# Shaping an antibody against a DUF2442 domain

The surface covered by the antibody combines a helical stretch, several strands and an adjoining loop, and mixes acidic side chains with hydrophobic patches. It belongs to a DUF2442 domain-containing protein from Phaeodactylibacter sp. All structures and binding outcomes here are computer predictions, and none has been measured.

Target sequence: MGIPLFLKIASIESIEGYTVRLKFNNGEVRAVDFQQFFSRERKYERTLLEDFEKFSQMEVVNGTLTWLCLGITIKDDQGREGFYAFNIDPRKLYDFGAPGEEVG

Starting antibody Fv: VH: QVQLVQSGAEVKKPGASVKVSCKASGYTFTNASISWVRQAPGQGLEWMGVILPNGERRYAQKLQGRVTMTTDTSTSTAYMELRSLRSDDTAVYYCARRLGNKSDVWGQGTTVTVSS VL: DIQMTQSPSSLSASVGDRVTITCRASEDIKLTLSWYQQKPGKAPKLLIYAASFLHTGVPSRFSGSGSGTDFTLTISSLQPEDFATYYCQQTYRGRTFGQGTKLEIK

Computed backbone of the complex, before any changes:
Amino acid sequence: MGIPLFLKIASIESIEGYTVRLKFNNGEVRAVDFQQFFSRERKYERTLLEDFEKFSQMEVVNGTLTWLCLGITIKDDQGREGFYAFNIDPRKLYDFGAPGEEVG
Amino acid sequence: QVQLVQSGAEVKKPGASVKVSCKASGYTFTNASISWVRQAPGQGLEWMGVILPNGERRYAQKLQGRVTMTTDTSTSTAYMELRSLRSDDTAVYYCARRLGNKSDVWGQGTTVTVSS
Amino acid sequence: DIQMTQSPSSLSASVGDRVTITCRASEDIKLTLSWYQQKPGKAPKLLIYAASFLHTGVPSRFSGSGSGTDFTLTISSLQPEDFATYYCQQTYRGRTFGQGTKLEIK
């Protein structure tokens, strides 16, 4: 299968420590080792590396991998506030991950 | 067809221990957390603890020291042991699979009655 | 521990009514709130996760809203099978259920 223009995560297939298998909307499965993918220099990524319970609370939201407990509140020009959860671009995860089909 | 099937009802005396099993099927057991929740007669749901995918355990503060949660990955079975039982531990005990922030599959419940 | 307070504790309503149940957290829990339905003698069923997302197979008459400390479950047109007890649960730090809201037929 090819890579769609708008790559999305369809489902989380497994969580084995910090290695997560993700199924994408093109049918492929990729294994991502978050100990290698995340940087301790970045605040939210450090928090997740140091708290496995929070890490394990990942969910797929709108095709992205998302942590609902982490994020920022942004105030618009009209003073309205919105909470934006920390999420990861599916293309970054796809490009980093190891192919599942090549294992078999 | 993800399923969680729990062990049968138990009657215990104060001071005893109980160990409830929860056998999982239809998914890879280590891919999700298992939570334990209890409900006393006529009361609400009370979270007891969780076993995370990496094997770490988190217990409700009021149960620290009395509860142990374990797994046997070779049989896809989770266990909850509650020690030094009191009459107010009489409840239905549930296991539930947790994915992310949601408990999407629940066991049928195990009634534990503690009476003298 | 984070306290979760549901209102009302019980509610009587008729088929076809619009019903609103609220849940308040003692501190900011962001979006880490779920709603469960429980009928007598049965295990709870997940209705809503992430404050507003319907679990698979849940009828569209159920909806959830809120973030932070104040959350709402709404049933837009009550059906006979909706008479049950409803629980919210936070998963931000630890796990805490609300005390429940019993929805009874009027």
């Amino acid at each position: 299968m090819g890579i769609p223009l708008f790559l999305k995560i369809a489902s989380i297939e497994s969580i084995e420590g910090y290695t997560v298998r993700l199924k994408f909307n093109n049918g492929e499965v990729r294994a991502v080792d978050f100990q290698q993918f995340f940087s301790r220099e970045r605040k939210y990524e450090r928090t997740l590396l140091e708290d496995f319970e929070k890490f394990s609370q990942m969910e797929v939201v709108n095709g992205t991998l998302t942590w609902l407990c982490l994020g920022i509140t942004i105030k618009d020009d009209q003073g309205r506030e919105g909470f934006y959860a920390f999420n990861i671009d599916p293309r970054k995860l796809y490009d980093f991950g190891a192919p599942g089909e090549e294992v078999g | 067809q993800v399923q969680l099937v729990q062990s049968g009802a138990e009657v215990k005396k104060p001071g005893a221990s109980v160990k409830v099993s929860c056998k999982a099927s239809g998914y890879t057991f280590t891919n999700a957390s298992i939570s334990w929740v209890r409900q006393a007669p006529g009361q609400g749901l009370e979270w007891m603890g969780v076993i995370l995918p990496n094997g770490e355990r988190r217990y409700a503060q009021k149960l620290q020291g009395r509860v142990t949660m374990t797994t046997d990955t070779s049989t896809s079975t989770a266990y909850m042991e509650l020690r030094s039982l009191r009459s107010d531990d009489t409840a239905v005990y549930y296991c539930a699979r947790r994915l992310g922030n949601k408990s999407d599959v629940w066991g049928q419940g195990t009634t534990v009655t503690v009476s003298s | 521990d984070i306290q979760m307070t549901q209102s009302p504790s019980s509610l009587s309503a008729s088929v076809g009514d619009r019903v609103t149940i609220t849940c308040r957290a003692s501190e900011d829990i962001k979006l880490t709130l779920s709603w469960y339905q429980q009928k007598p003698g049965k295990a709870p069923k997940l209705l809503i996760y992430a404050a507003s997302f319907l679990h698979t197979g849940v009828p569209s008459r159920f909806s959830g809203s809120g973030s932070g400390t104040d959350f709402t479950l709404t049933i837009s047109s009550l059906q006979p099978e909706d008479f049950a007890t409803y629980y919210c649960q936070q998963t931000y730090r630890g796990r805490t259920f609300g005390q429940g809201t019993k929805l009874e037929i009027k």

Residues are numbered sequentially along each chain, not by an antibody scheme. Each variant is built on and compared with the template, the best design so far.

## 1. Heavy-chain N31S + light-chain A50G

Heavy-chain Asn31, in CDR-H1, rests against target Ser14, while light-chain Ala50, in CDR-L2, lies against target Leu68. Computed binding goes up sharply, and this variant becomes the template.

Both smaller residues only graze the target, but light-chain Leu31 gains a backbone-to-backbone hydrogen bond with target Leu68. Removing bulk may let the antibody settle closer, although neither edit can be credited alone.

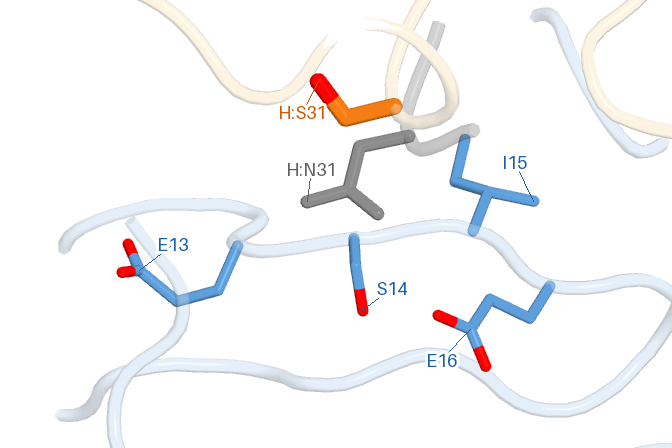
Heavy-chain N31S beside target Glu13, Ser14, Ile15 and Glu16, with the old side chain gray, the new one orange and target residues blue. Here and below, any dashes link polar atoms that lie close in one sampled model; a bond that most other predictions lack is treated as absent in the text.

## 2. Heavy-chain N54K + G100N

Asn54, in CDR-H2, contacts target Phe52. Gly100, in CDR-H3, skims the target from Ser56 to Glu59. Predicted affinity is much lower.

Lys54 leaves Phe52, while Asn100 meets Gln57 and bonds to the backbone of target Met58. Neighboring heavy-chain Asn101 loses its hydrogen bonds to Gln57 and Glu59. New polar contacts apparently fail to repay these losses.

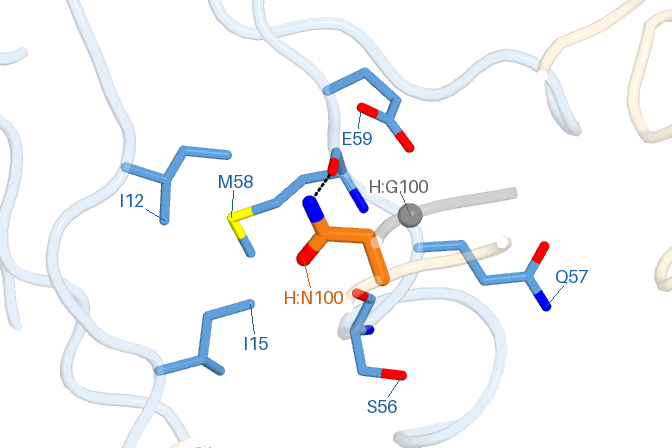
Heavy-chain G100N with target Ile12, Ile15 and Ser56 through Glu59.

## 3. Heavy-chain G100L + N101Y

Gly100 makes little contact, whereas Asn101 hydrogen-bonds to target Gln57 and Glu59. The variant underperforms in silico.

Leu100 now lies against target Ile15, and Tyr101 against Ser11 and Ile12. The Asn101 bonds vanish, as do the salt bridges from heavy-chain Lys102 to target Glu59 and light-chain Arg95 to target Glu53. The bulky pair seems to draw CDR-H3 away from its polar partners.

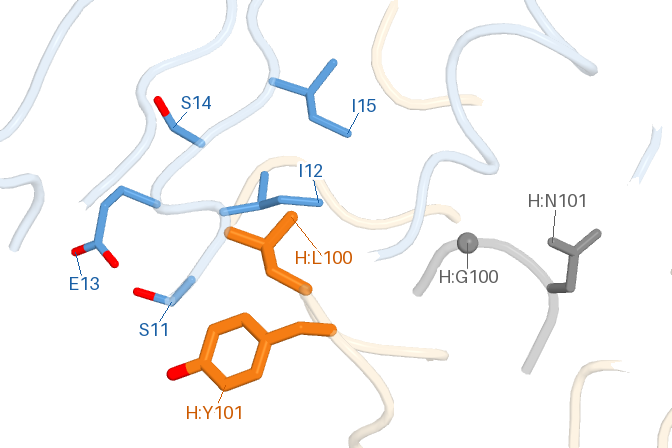
Heavy-chain G100L + N101Y near target Ser11 through Ile15, with the old binder overlaid on the new pose.

## 4. Light-chain T32S

Thr32, in CDR-L1, sits against target loop residues Leu68 and Cys69. The edit is predicted to be strongly deleterious.

Serine, lacking threonine's methyl group, scarcely reaches either residue. The backbone bond between light-chain Leu31 and Leu68 disappears, along with a bond from heavy-chain Asn101 to target Gln57. The methyl probably fills a small space that helps seat CDR-L1.

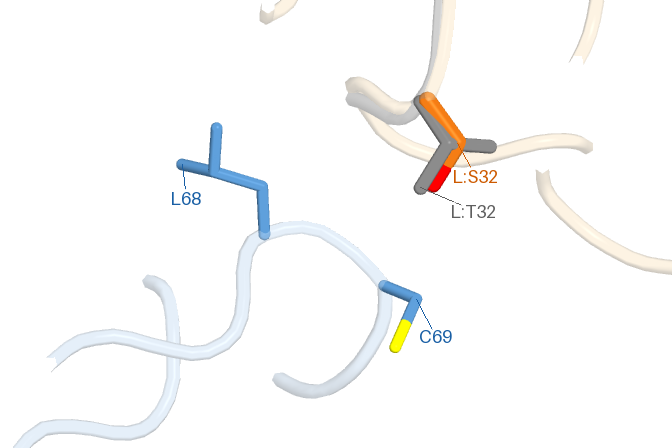
Light-chain T32S beside target Leu68 and Cys69.

## 5. Heavy-chain L52V

Leu52, in CDR-H2, covers Phe52 and Glu53 on the target's helix. Computed binding goes down.

Valine keeps only the Phe52 contact. Heavy-chain Arg58 loses its salt bridge to Glu53, and heavy-chain Asn101 a bond to target Gln57. Leucine's extra reach may hold the helix where these polar groups can pair.

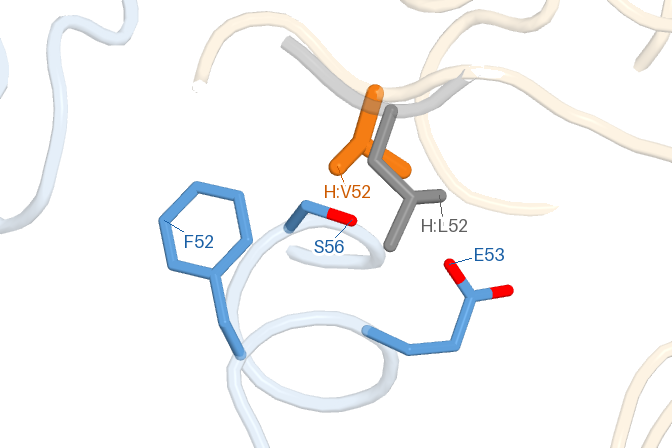
Heavy-chain L52V near target Phe52, Glu53 and Ser56.

## 6. Heavy-chain L52V + light-chain L31Y

The same shortening over target Phe52 and Glu53 accompanies an edit at light-chain Leu31, which nestles against target Leu68 and Phe83. Predicted affinity is far lower.

The model finds no reliable placement for the antibody, so new contacts cannot be read. Because L52V alone costs less, tyrosine probably adds to the damage, perhaps by crowding the loop.

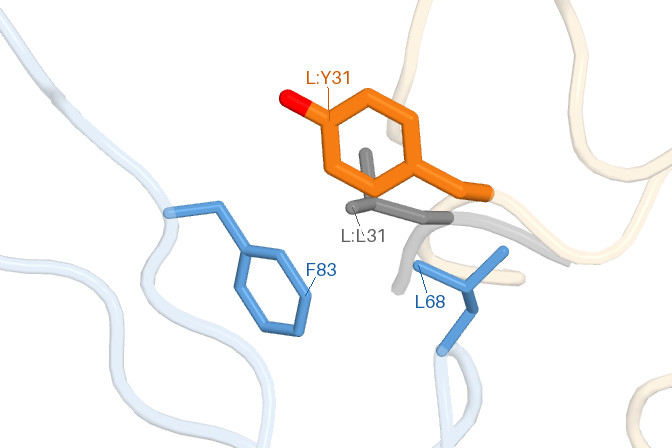
Light-chain L31Y with target Leu68 and Phe83.

## 7. Heavy-chain K102Y

Lys102, in CDR-H3, forms a salt bridge with target Glu59. The substitution is expected to hurt.

Tyrosine only brushes Glu59, and bonds to the backbones of target Gln57 and Leu68 are lost elsewhere. A neutral ring appears to be a poor replacement for a positive charge facing this carboxylate.

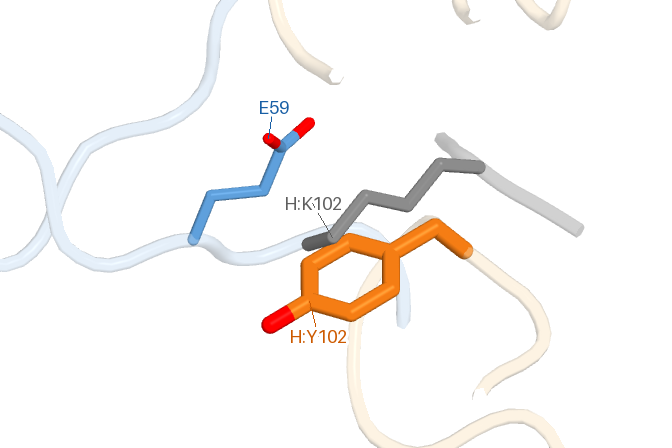
Heavy-chain K102Y beside target Glu59.

## 8. Heavy-chain L99H + light-chain T91Y

Leu99, in CDR-H3, lies at the fringe of target Glu59. Thr91, in CDR-L3, bonds through its backbone to target Gln57. In silico, this pair underperforms the template.

His99 bonds to the backbone of target Ile12, and Tyr91 keeps its backbone bond while adding a hydrogen bond to Glu59. However, heavy-chain Asn101 loses its bonds to Gln57 and Glu59, suggesting that the newcomers displace a better arrangement.

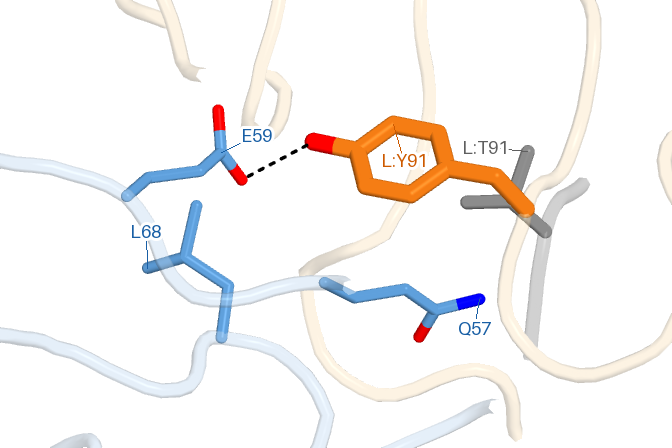
Light-chain T91Y with target Gln57, Glu59 and Leu68.

## 9. Heavy-chain K102R

Arginine replaces the lysine that pairs with target Glu59. The edit is predicted to be neutral, and the template keeps Lys102.

Arg102 forms the same salt bridge. Together with the tyrosine result, this suggests that charge matters more here than the shape of the group carrying it.

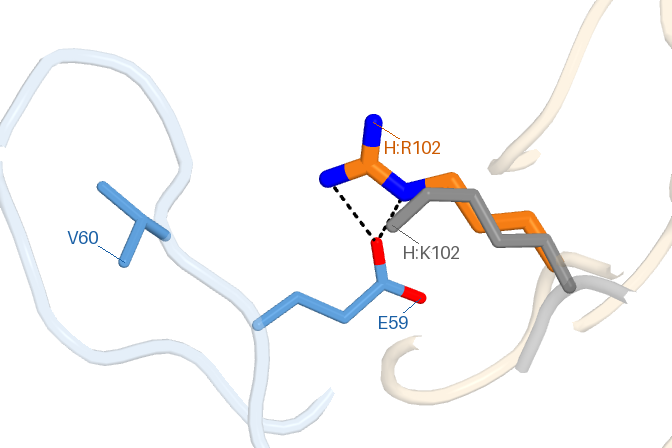
Heavy-chain K102R near target Glu59 and Val60.

## 10. Light-chain R95Y

Arg95, in CDR-L3, makes a salt bridge with target Glu53. Predicted affinity is higher, and Tyr95 enters the template.

Tyrosine lies against Glu53 and hydrogen-bonds to both it and target Gln57, although heavy-chain Asn101 gives up a bond to Gln57. Since heavy-chain Arg58 already pairs with Glu53, a ring offering packing and hydrogen bonds may be worth more than another charge.

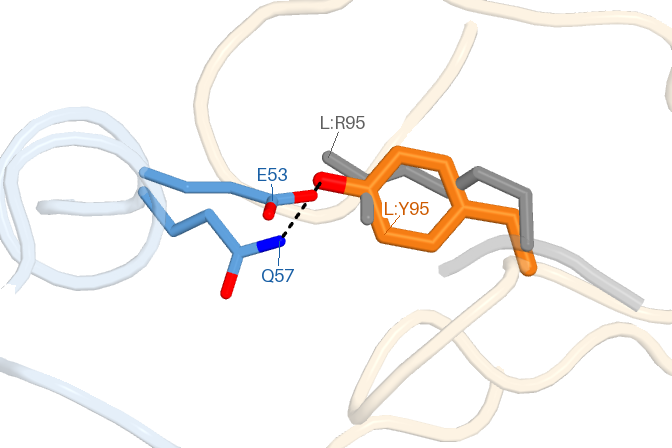
Light-chain R95Y with target Glu53 and Gln57.

## 11. Heavy-chain L99P + light-chain T91S

Leu99 has only marginal contact with target Glu59, and Thr91 holds target Gln57 through its backbone. The combination is predicted to be beneficial, and both edits are carried forward.

The contacts stay essentially the same and do not explain the gain. Proline might stiffen CDR-H3, or serine might relieve crowding.

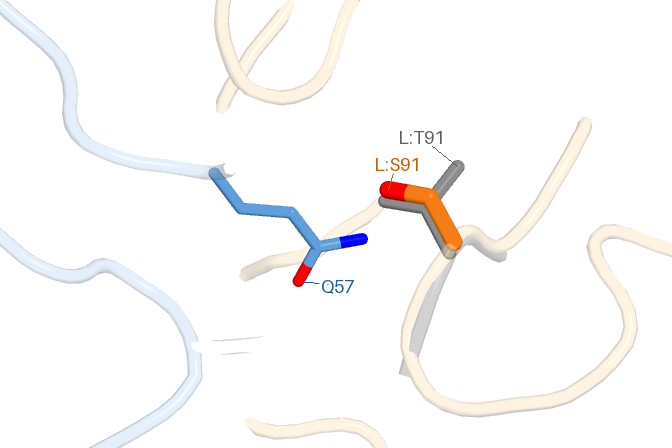
Light-chain T91S beside target Gln57.

## 12. Light-chain L31S

Leu31 lies against target Leu68 and Phe83 and shares a backbone bond with Leu68. Computed binding falls.

Serine retains that bond and the Phe83 contact but no longer packs against Leu68. Light-chain Tyr92 also loses its bond to target Lys54. With the tyrosine variant in mind, this patch seems to suit a medium-sized hydrophobic side chain.

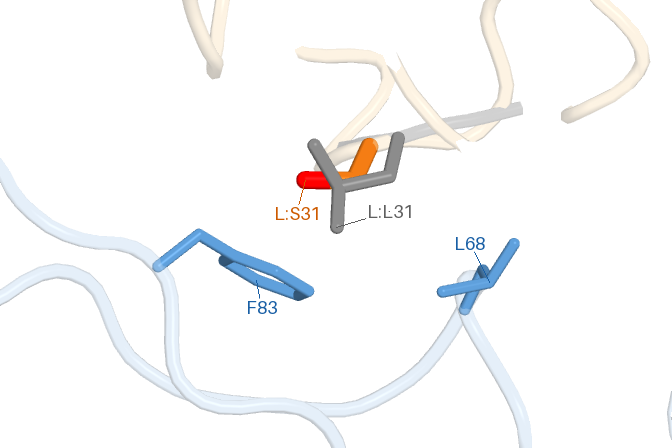
Light-chain L31S near target Leu68 and Phe83.

## 13. Light-chain S91A

Ser91 bonds to target Gln57 through its main chain. Predicted affinity is essentially unchanged, so serine stays.

Alanine makes the same backbone bond, implying that the serine hydroxyl contributes little.

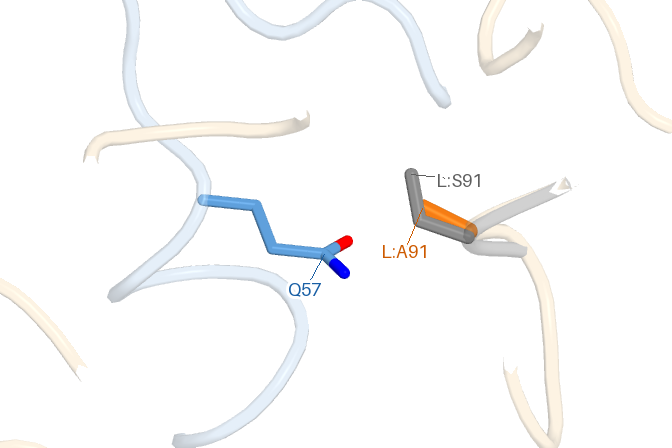
Light-chain S91A beside target Gln57.

## 14. Light-chain T32Y + S91N

Thr32 fits against target Leu68 and Cys69, while Ser91 supplies the backbone bond to target Gln57. Together, the edits are expected to hurt.

Asn91 preserves that bond. Tyr32 keeps Cys69 but trades Leu68 for target Lys54, and neighboring contacts with the loop rearrange. The ring may be too large for threonine's niche, though asparagine could share the blame.

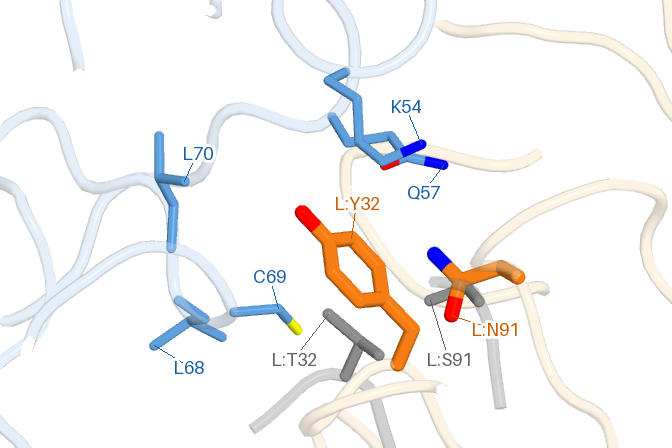
Light-chain T32Y + S91N with target Lys54, Gln57, Leu68, Cys69 and Leu70.

## 15. Heavy-chain N54L + light-chain Y92Q

Asn54 touches target Phe52. Tyr92, in CDR-L3, rests on target Cys69 and bonds through its backbone to target Lys54. The variant underperforms in silico.

Leu54 adds contacts with target Glu16 and Gly17, and Gln92 bonds to the Cys69 backbone. The Lys54 bond is lost, however, and heavy-chain Pro53 leaves target Ser56. A looser hold on the helix may outweigh the additions.

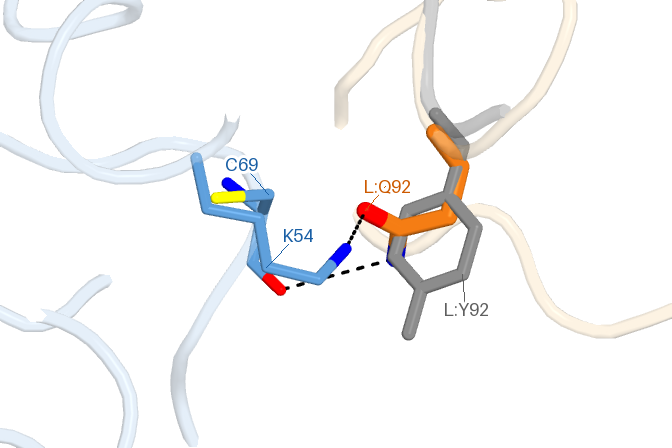
Light-chain Y92Q near target Lys54 and Cys69.

## The final design

The best design is variant 11, carrying heavy-chain N31S + L99P and light-chain A50G + T91S + R95Y. Its interface is confidently modelled, and its predicted binding is far better than that of the starting antibody.

Final sequence: VH: QVQLVQSGAEVKKPGASVKVSCKASGYTFTSASISWVRQAPGQGLEWMGVILPNGERRYAQKLQGRVTMTTDTSTSTAYMELRSLRSDDTAVYYCARRPGNKSDVWGQGTTVTVSS VL: DIQMTQSPSSLSASVGDRVTITCRASEDIKLTLSWYQQKPGKAPKLLIYGASFLHTGVPSRFSGSGSGTDFTLTISSLQPEDFATYYCQQSYRGYTFGQGTKLEIK

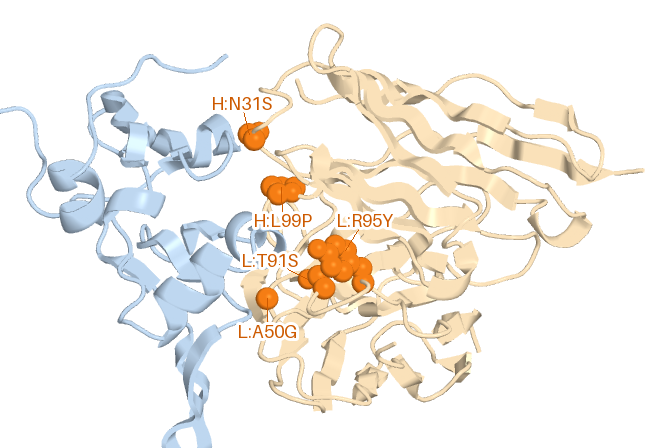
The final complex, with the target pale blue, the binder pale orange and side chains that differ from the start as orange spheres.

## What this target wants from a binder

Along the target's helix, the predictions favor leucine at heavy-chain 52 over Phe52 and Glu53, with heavy-chain Arg58 supplying charge and light-chain Tyr95 linking Glu53 to Gln57. At target Glu59, they favor lysine or arginine at heavy-chain 102, beside the backbone bond from heavy-chain Asn101.

Around target Leu68, Cys69 and Phe83, they favor the close fit of light-chain Leu31 and Thr32. Light-chain 91 and 92 hold target Gln57 and Lys54 through their backbones, and serine or alanine serves at 91. Small residues at heavy-chain 31 and light-chain 50 are favored as a pair, as is heavy-chain Pro99 with light-chain Ser91.

The predictions disfavor trimming heavy-chain Leu52 or light-chain Leu31 and Thr32, and removing the charge at heavy-chain 102. Combinations that enlarge heavy-chain Gly100 or put tyrosine at light-chain 31, 32 or 91 also fare poorly. New contacts generally fail to pay when they displace the bonds around target Gln57 and Glu59.